Side-chain swaps in a minibinder against an NTF2 family protein

The starting design is a 63-residue minibinder with three helices, set against a nuclear transport factor 2 (NTF2) family protein from Acidimicrobiales. All structures and binding outcomes here are computed, not measured.

Target: MDAPNPEVTQAVVDRVLIDSLQRAYADGVTRRSWGDVASLFLPDATVSLDLVTRPSIELDGPDAIVGFIGPAVDDFEFFEFAIVNSYVDLWPGADPTLATSRVFMCELRVPRGSKERSDAFGRYDDTYRKVDGTWRIASRRYRSLARFPDGTIHPFGG

Starting design: RRRRRLSAEEEADAEDFIDRRERKARRVGIPNSPALRAAARSLFEYMLDSGMTASELFRDPAF

Computed backbone of the complex, before any changes:
């Protein structure tokens, strides 16, 4: 029986590794383990938060990223991050060190002092780089899609 | 476009905002760093340019 093509085998490995990276993010934010979350980003990684009606907030580097996220998550008594669906595109331009993804995600939340849910739905457009055998997040663009119960619905995030 | 120049009062307000961000970060286990301070300053400048309050800024983002 023929062995799998080495390129096909590597594609499977890389998809599993990137999926694990995305799940590690969801796990780390839900556990509020900001050191673990920071380690998932490259030192020069960037995050852009698209607020739709205002200029995007730009965060440069892991410390800025978790320094924004951590205190904000602390305002919620309950906070659970879920990946709704993820699509990964490997090796754009045939570069085996690059990957991109489109991630639909949500945050299931209850603010401190409230019994009301405050859920957020969004989309990440991520890029990843493989450095020394390890995949990490190189950039993320977040765009809000919907908030419940009190929010604007932005169809399809672009 | 170059960063806006801050008045003496705005510089004092920026430093106070940065100190508060550092305290909030330490509360959740994020150590202070020069990068964290720089990010906090950039957020303060964003708030000045956009007219957004801190309350508005941190109320709505998802992560």
């Amino acid at each position: 029986m023929d062995a799998p093509n080495p390129e096909v085998t590597q594609a499977v490995v890389d998809r599993v590794l990137i999926d694990s990276l995305q799940r590690a993010y969801a796990d780390g934010v839900t556990r509020r383990s900001w050191g673990d979350v920071a380690s998932l980003f490259l030192p020069d990684a960037t995050v852009s938060l698209d607020l739709v009606t205002r200029p995007s907030i730009e965060l440069d580097g892991p410390d800025a990223i978790v320094g924004f996220i951590g205190p904000a998550v602390d305002d919620f008594e309950f906070f659970e991050f879920a990946i709704v669906n993820s699509y990964v595109d490997l090796w754009p331009g045939a570069d085996p060190t690059l990957a991109t993804s489109r991630v639909f995600m949500c945050e299931l939340r209850v603010p401190r002092g409230s019994k009301e849910r405050s859920d957020a739905f969004g989309r990440y457009d991520d890029t990843y780089r493989k450095v020394d055998g390890t995949w990490r997040i190189a950039s993320r663009r977040y765009r809000s899609l919907a908030r419940f119960p009190d929010g604007t619905i932005h169809p399809f995030g672009g | 476009r170059r960063r806006r120049r801050l008045s003496a009062e705005e510089e004092a307000d920026a430093e106070d905002f940065i100190d508060r961000r550092e305290r909030k970060a330490r509360r959740v286990g994020i150590p202070n760093s020069p990068a964290l301070r720089a990010a906090a300053r950039s957020l303060f400048e964003y708030m000045l340019d956009s007219g957004m309050t801190a309350s508005e800024l941190f109320r709505d983002p998802a992560f």

The binder's first two helices lie along the target helix that carries Gly67, Phe68 and Pro71. Its third helix leads into a short tail, where the last residue, Phe63, nestles among the target's Ile69, Ala72, Val73, Phe79 and Glu107. Each variant is built on the current lead, the best design so far, and compared with it.

The first variant changes the binder's Pro61 to Ile and Ala62 to Ile. The proline rests on target Phe68 and the alanine on target Tyr142. Bearing both swaps, the binder is predicted to bind less strongly. Ile61 adds target Leu49 and Leu51, and Ile62 reaches Met105, Phe121 and their neighbors, but binder Ser33 loses its hydrogen bond to target Asp63. The bulkier tail may seat the rest of the binder less well, though neither swap can be blamed alone.

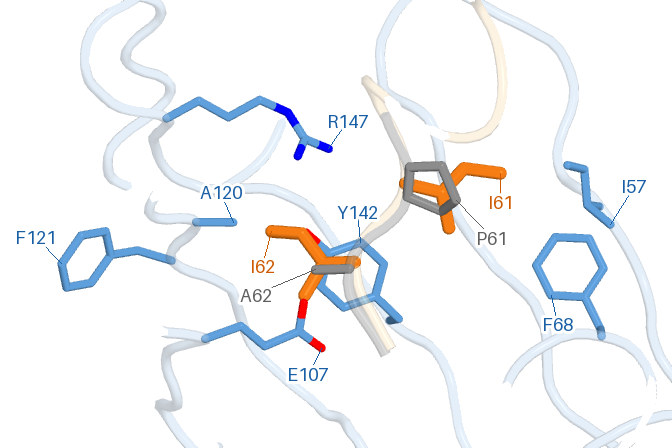
Pro61 to Ile and Ala62 to Ile, with old side chains in gray, new ones in orange and target residues, including Phe68, Tyr142 and Arg147, in blue. Throughout, dashed lines are the polar contacts of just the one model drawn; a bond that most other predictions lack is treated as absent in the text.

Binder Ile30, in the loop after the first helix, touches target Trp34 and Val66. Following Ile30 to Val, the complex shows impaired binding in the prediction. Valine keeps both partners, but with one carbon fewer it probably fills this hydrophobic patch less completely.

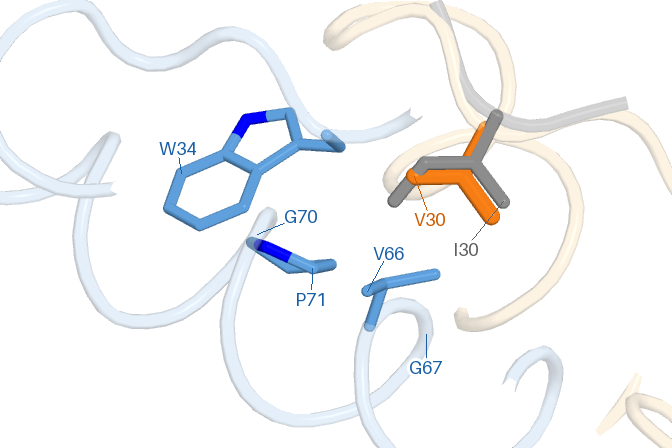
Ile30 to Val, near target Trp34 and Val66.

The next variant pairs Ile30 to Met with Phe63 to Leu. Besides filling its pocket, binder Phe63 makes backbone hydrogen bonds to target Tyr25 and Tyr124. The prediction points to a probably worse binder. Met30 keeps the old contacts and adds target Gly67, while Leu63 finds no lasting partner. The vacated pocket is the likelier cause, although the swaps are not separated.

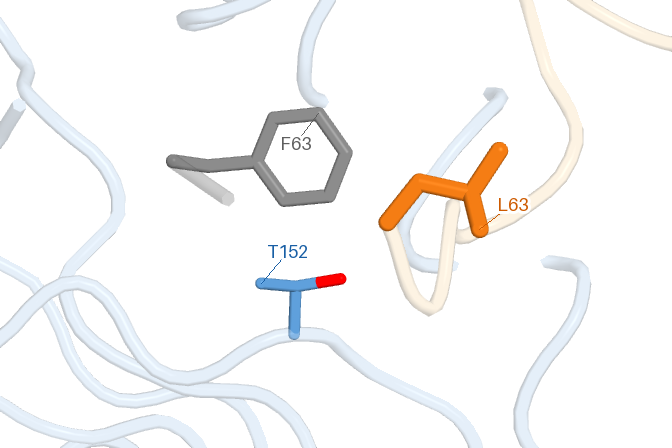
Phe63 to Leu, with the old binder laid onto the new pose and target Thr152 drawn.

Phe63 to Gly removes the binder's pocket-filling side chain altogether. After this swap, the binder is expected to hold on more loosely than the current lead. Gly63 has no consistent contact and the pose shifts, with binder Arg21 losing its hydrogen bond to target Gly67. This suggests that the ring helps position the whole binder.

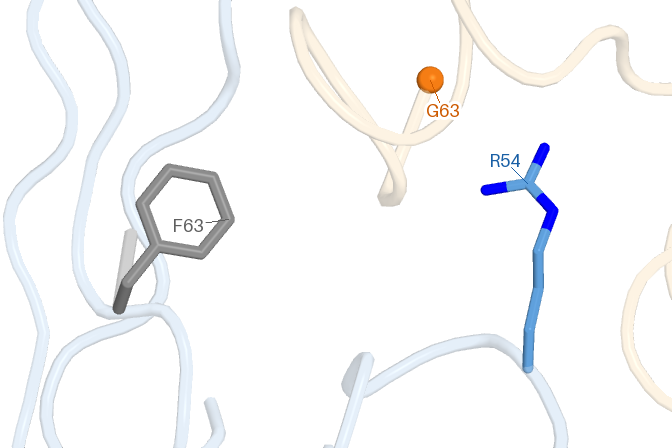
Phe63 to Gly, with the old binder laid onto the new pose and target Arg54 drawn.

Arg27, on the binder's first helix, only grazes target Asp74. With Arg27 to Lys, predicted binding strength is essentially unchanged. The lysine forms a salt bridge with Asp74, but a charge pair at the edge of an interface competes with water and may be worth little.

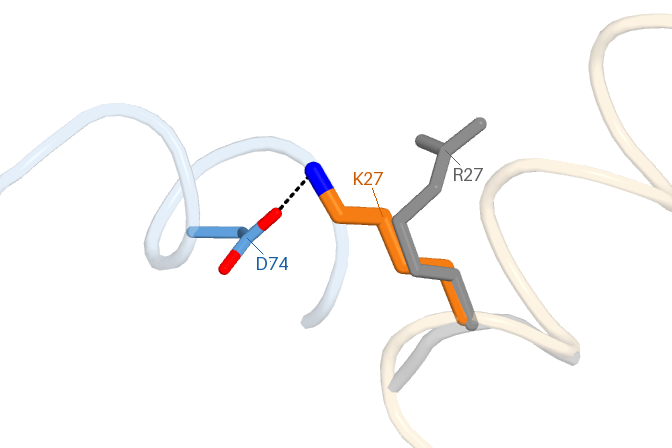
Arg27 to Lys, beside target Asp74.

In the third helix, binder Leu57 leans against the target's Ile57. Following Leu57 to Ile, modelled binding is severely impaired. The binder can no longer be placed on the target with confidence, so there are no reliable contacts to explain why so modest a swap matters.

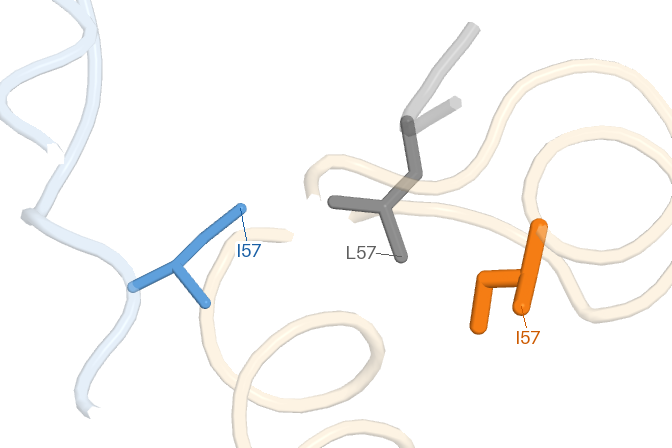
Leu57 to Ile, with the variant laid onto the earlier design's pose beside target Ile57.

Next door, binder Glu56 just brushes target Arg54. Glu56 to Leu gives what is probably a far worse binder, by the prediction, and its position on the target is uncertain. Losing a negative charge near the arginine could matter, as could a greasy side chain at a polar site, but such a faint contact does not explain the size of the drop.

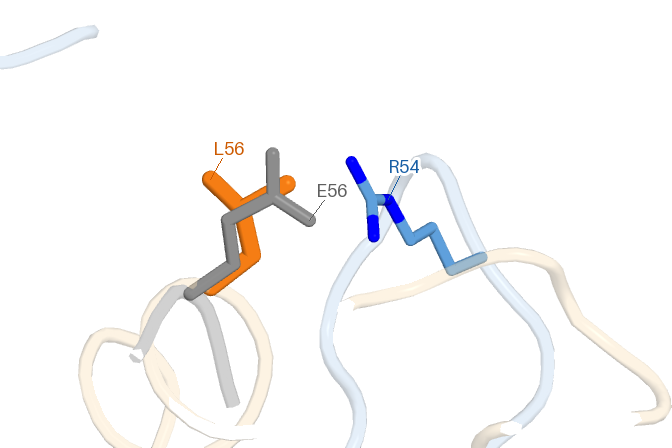
Glu56 to Leu, with the variant laid onto the earlier design's pose near target Arg54.

Ile18, in the binder's first helix, has no regular contact with the target. After Ile18 to Val, the modelled grip is about as tight as the current lead's. Valine also stays clear of the target, which probably explains the tolerance.

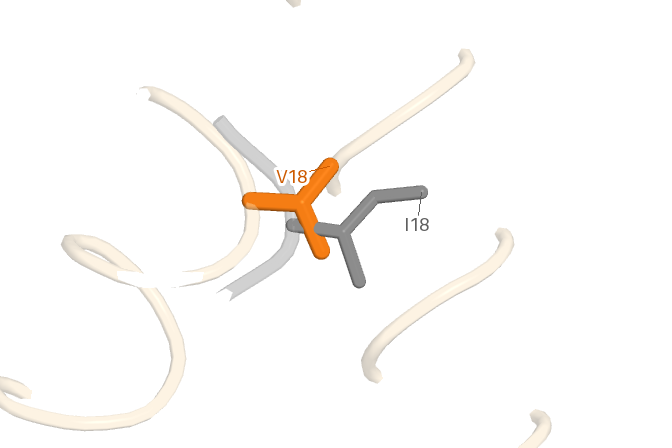
Ile18 to Val, with no target residue close enough to be drawn.

Further along that helix, binder Lys24 lies against target Pro71. Bearing Lys24 to Tyr, the binder is predicted to bind much less strongly, and no trustworthy arrangement of the complex emerges. A rigid ring may not fit where a flexible chain does, and the swap removes a positive charge near target Asp74 and Asp75. Both explanations are tentative.

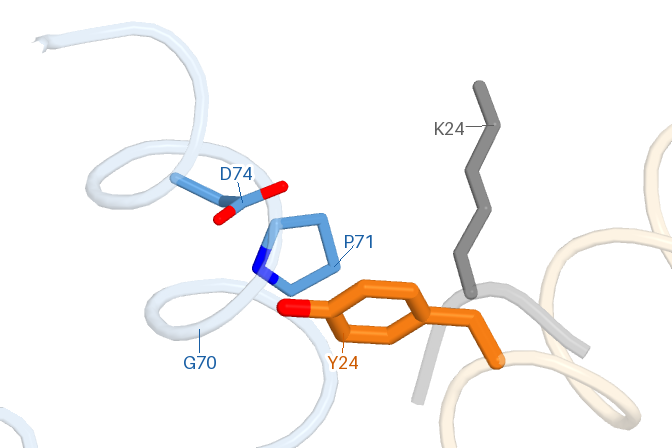
Lys24 to Tyr, near target Gly70, Pro71 and Asp74.

Another variant combines Arg21 to His with Phe58 to His. Binder Arg21 touches target Pro71 and hydrogen bonds to the backbone of Gly67, while binder Phe58 sits on target Phe68. Following these swaps, the complex shows improved binding in the prediction, and both carry forward in the new lead. His21 keeps the Gly67 bond. His58 lies against target Pro71, Ala72 and Asp75 and hydrogen bonds to that aspartate. A ring that can both pack and donate a hydrogen bond plausibly suits this partly polar patch, though this variant cannot divide the credit.

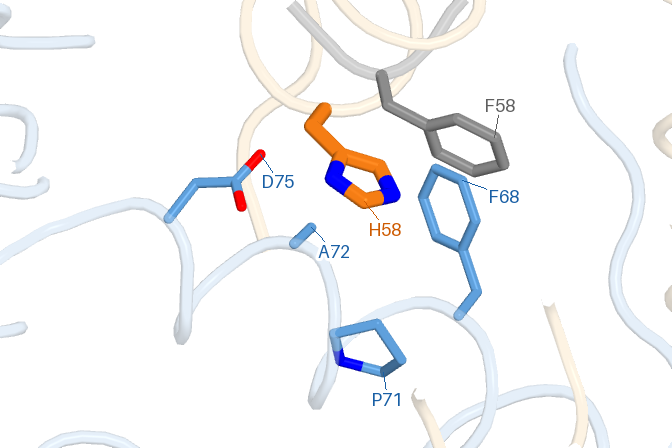
Phe58 to His, among target Phe68, Pro71, Ala72 and Asp75.

In this lead, binder Pro61 touches target Leu51 and Phe68, and its backbone hydrogen bonds to Arg109 and Arg147. Pro61 to Ala is predicted to give a probably better binder, and it becomes the current lead. Alanine gives up Leu51 but keeps the rest, while binder Asp60 gains a salt bridge with target Arg54. A small residue without proline's ring may let the tail settle more comfortably, consistent with the earlier result for the bulky isoleucine pair.

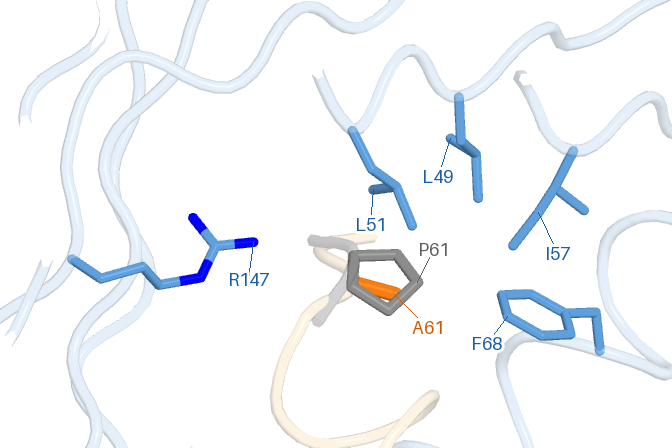
Pro61 to Ala, near target Leu51, Phe68 and Arg147.

Leu57 to Val comes next, together with Arg59 to Tyr. Binder Leu57 contacts target Ile57, and binder Arg59 touches target Pro111, with a backbone hydrogen bond to Arg109. After both swaps, the binder is expected to hold on about as tightly as the current lead, which stays in place. Val57 moves to target Phe68, and Tyr59 adds Phe76 and a backbone bond to Arg147. The effects could be small or could cancel. Since valine branches near the backbone as isoleucine does, branching alone seems not to explain the earlier drop at position 57.

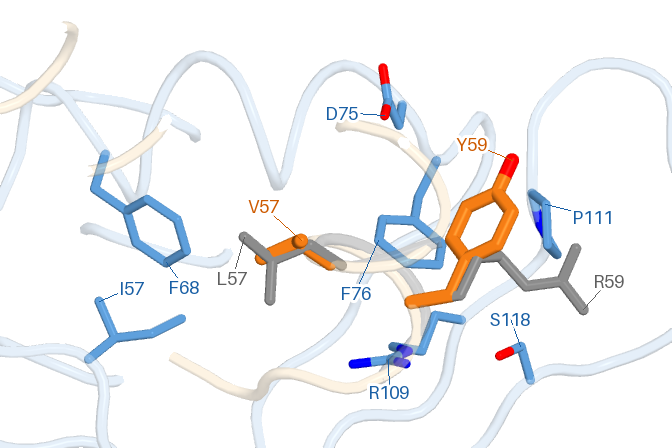
Leu57 to Val and Arg59 to Tyr, with target Ile57, Phe68, Phe76 and Pro111.

The following variant changes binder Arg59 to Glu, beside target Pro111, and Phe63 to Asn, in the pocket. Bearing these swaps, the binder is predicted to bind less strongly. Glu59 hydrogen bonds to target Ser118, and Asn63 to Glu107, but the asparagine loses touch with Phe68, Ala72, Val73 and Phe79. That lost hydrophobic packing is a likely contributor, though the two swaps are entangled here.

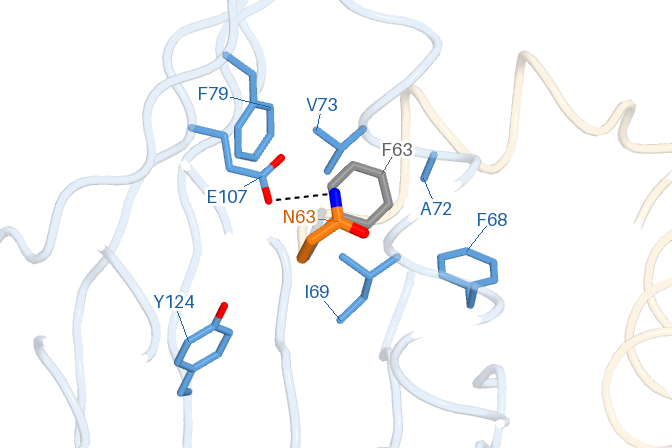
Phe63 to Asn, among target Ile69, Val73, Phe79 and Glu107.

Arg59 to Phe, made alone, puts a plain ring at the binder position facing target Pro111. Following this swap, computed binding is impaired. Phe59 touches target Phe76, Pro111 and Ser118, while binder His21 slips off target Pro71. The contacts give no clear reason, especially as tyrosine made similar ones in a neutral variant.

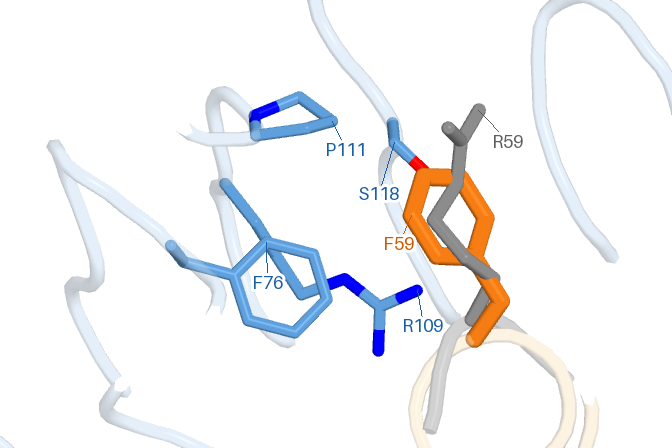
Arg59 to Phe, near target Phe76, Pro111 and Ser118.

Phe63 to Asn now appears by itself, replacing the binder's ring in the pocket around target Val73 and Phe79. The prediction marks it as probably a worse binder. Asn63 hydrogen bonds to target Glu107 and keeps a backbone bond to Tyr124, but leaves the hydrophobic walls. This swap is enough to do harm without Glu59, apparently because a polar bond cannot replace the ring's packing.

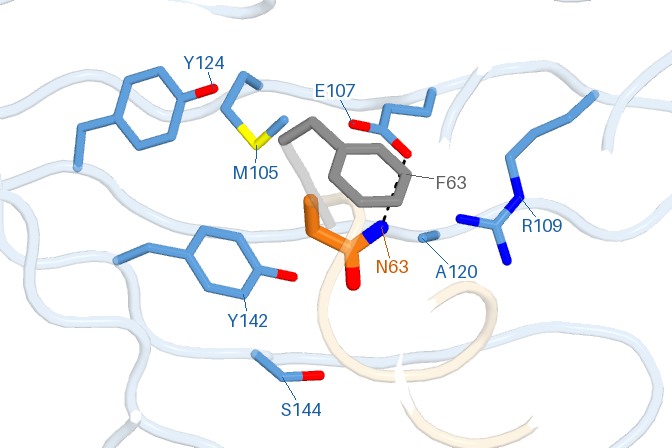
Phe63 to Asn, near target Glu107, Arg109 and Tyr124.

Phe63 to Tyr adds just a hydroxyl to the binder's ring in that same pocket. After this swap, the binder is predicted to hold on more loosely than the current lead. Tyr63 keeps all of phenylalanine's partners, so the contacts do not explain the result. One possibility is the cost of burying a hydroxyl with no hydrogen-bond partner.

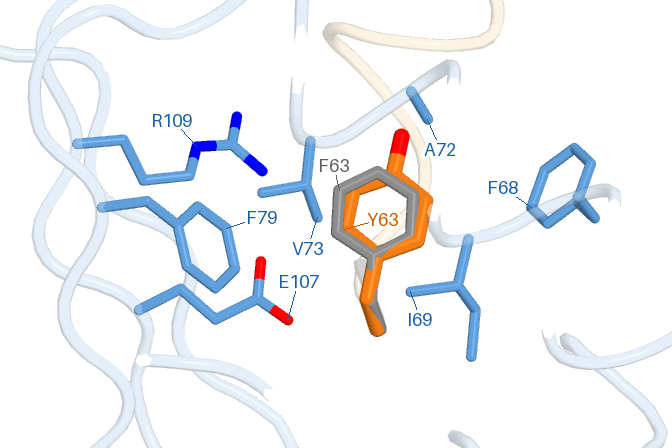
Phe63 to Tyr, among target Ile69, Ala72, Val73 and Phe79.

On the binder's second helix, Ala39 touches only target Ala64. Bearing Ala39 to Leu, the binder is predicted to bind more strongly, and this becomes the current lead. Leucine keeps Ala64 and extends to target Gly67 and Phe68. The small alanine and glycine probably leave a hollow on the target helix that the longer hydrophobic side chain fills.

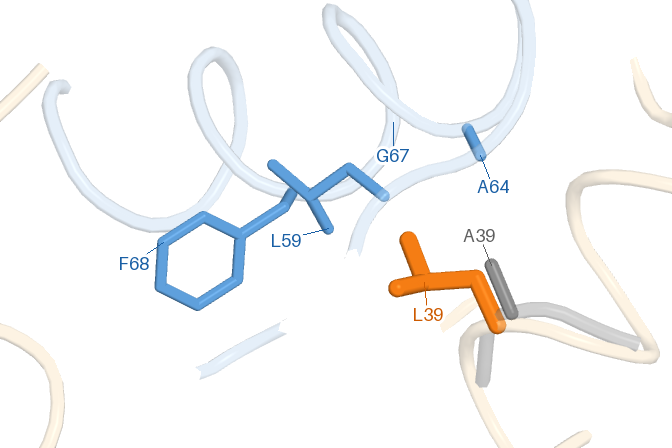
Ala39 to Leu, against target Ala64, Gly67 and Phe68.

Binder Asp60 forms a salt bridge with target Arg54 and a backbone hydrogen bond to Arg147. Following Asp60 to Gln, modelled binding is about the same, and the lead keeps its aspartate. Glutamine retains the backbone bond and hydrogen bonds to Arg54, suggesting that a neutral polar partner serves about as well as a charged one.

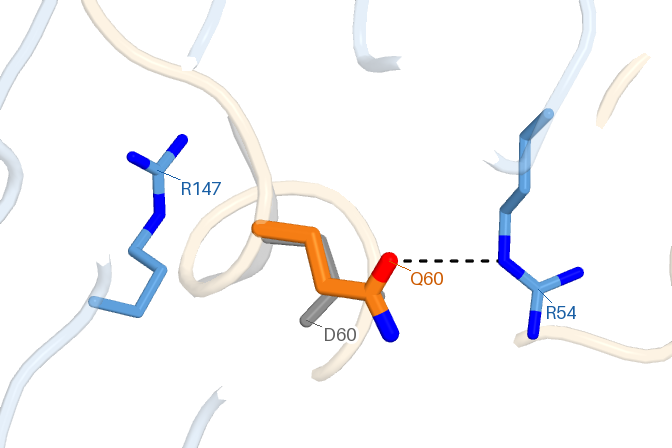
Asp60 to Gln, with target Arg54 and Arg147.

Binder His58 rests on target Ala72 and Asp75 and hydrogen bonds to the latter. His58 to Phe, which restores the original residue while keeping His21, is predicted to make a probably worse binder. The phenyl ring touches target Phe68 and Ala72 but loses Asp75. This isolates histidine's advantage at position 58, likely through that hydrogen bond, while the contribution of His21 remains unknown.

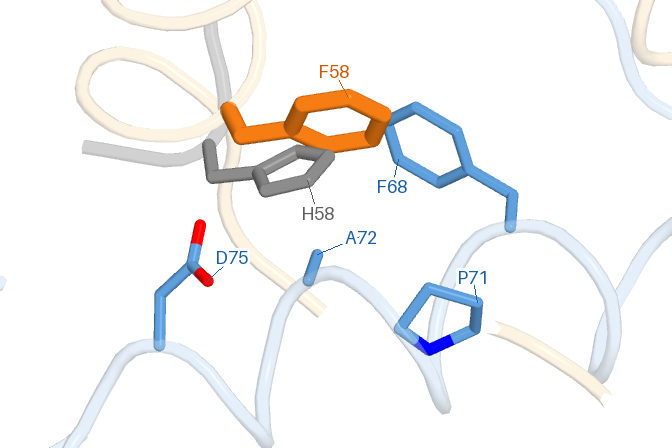
His58 to Phe, among target Phe68, Ala72 and Asp75.

The best design overall carries Arg21 to His, Ala39 to Leu, Phe58 to His and Pro61 to Ala. It is predicted to bind far better than the starting design, with a confidently modelled interface.

Final design: RRRRRLSAEEEADAEDFIDRHERKARRVGIPNSPALRALARSLFEYMLDSGMTASELHRDAAF

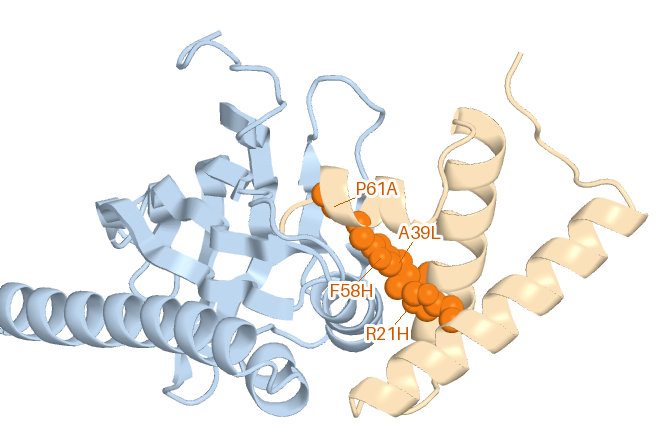
The whole final complex, with the target in pale blue, the binder in pale orange and the side chains that differ from the start as orange spheres.

For this target, the predictions favor phenylalanine at binder position 63, filling the pocket lined by target Ile69, Val73 and Phe79, over smaller or more polar residues. They favor a small residue at binder position 61, in a tail whose backbone bonds to target Arg109 and Arg147. Along the target helix, they prefer leucine at binder position 39 over Gly67 and Phe68, histidine at 58 facing Asp75, and isoleucine rather than valine at 30 against Trp34.

Binder positions 18, 27 and 60 tolerate the swaps tried, and extra contacts from position 59 bring no predicted gain. The predictions argue against enlarging both 61 and 62 to isoleucine, and most strongly against tyrosine at 24, leucine at 56 and isoleucine at 57, each of which leaves the binder without a dependable seat on the target.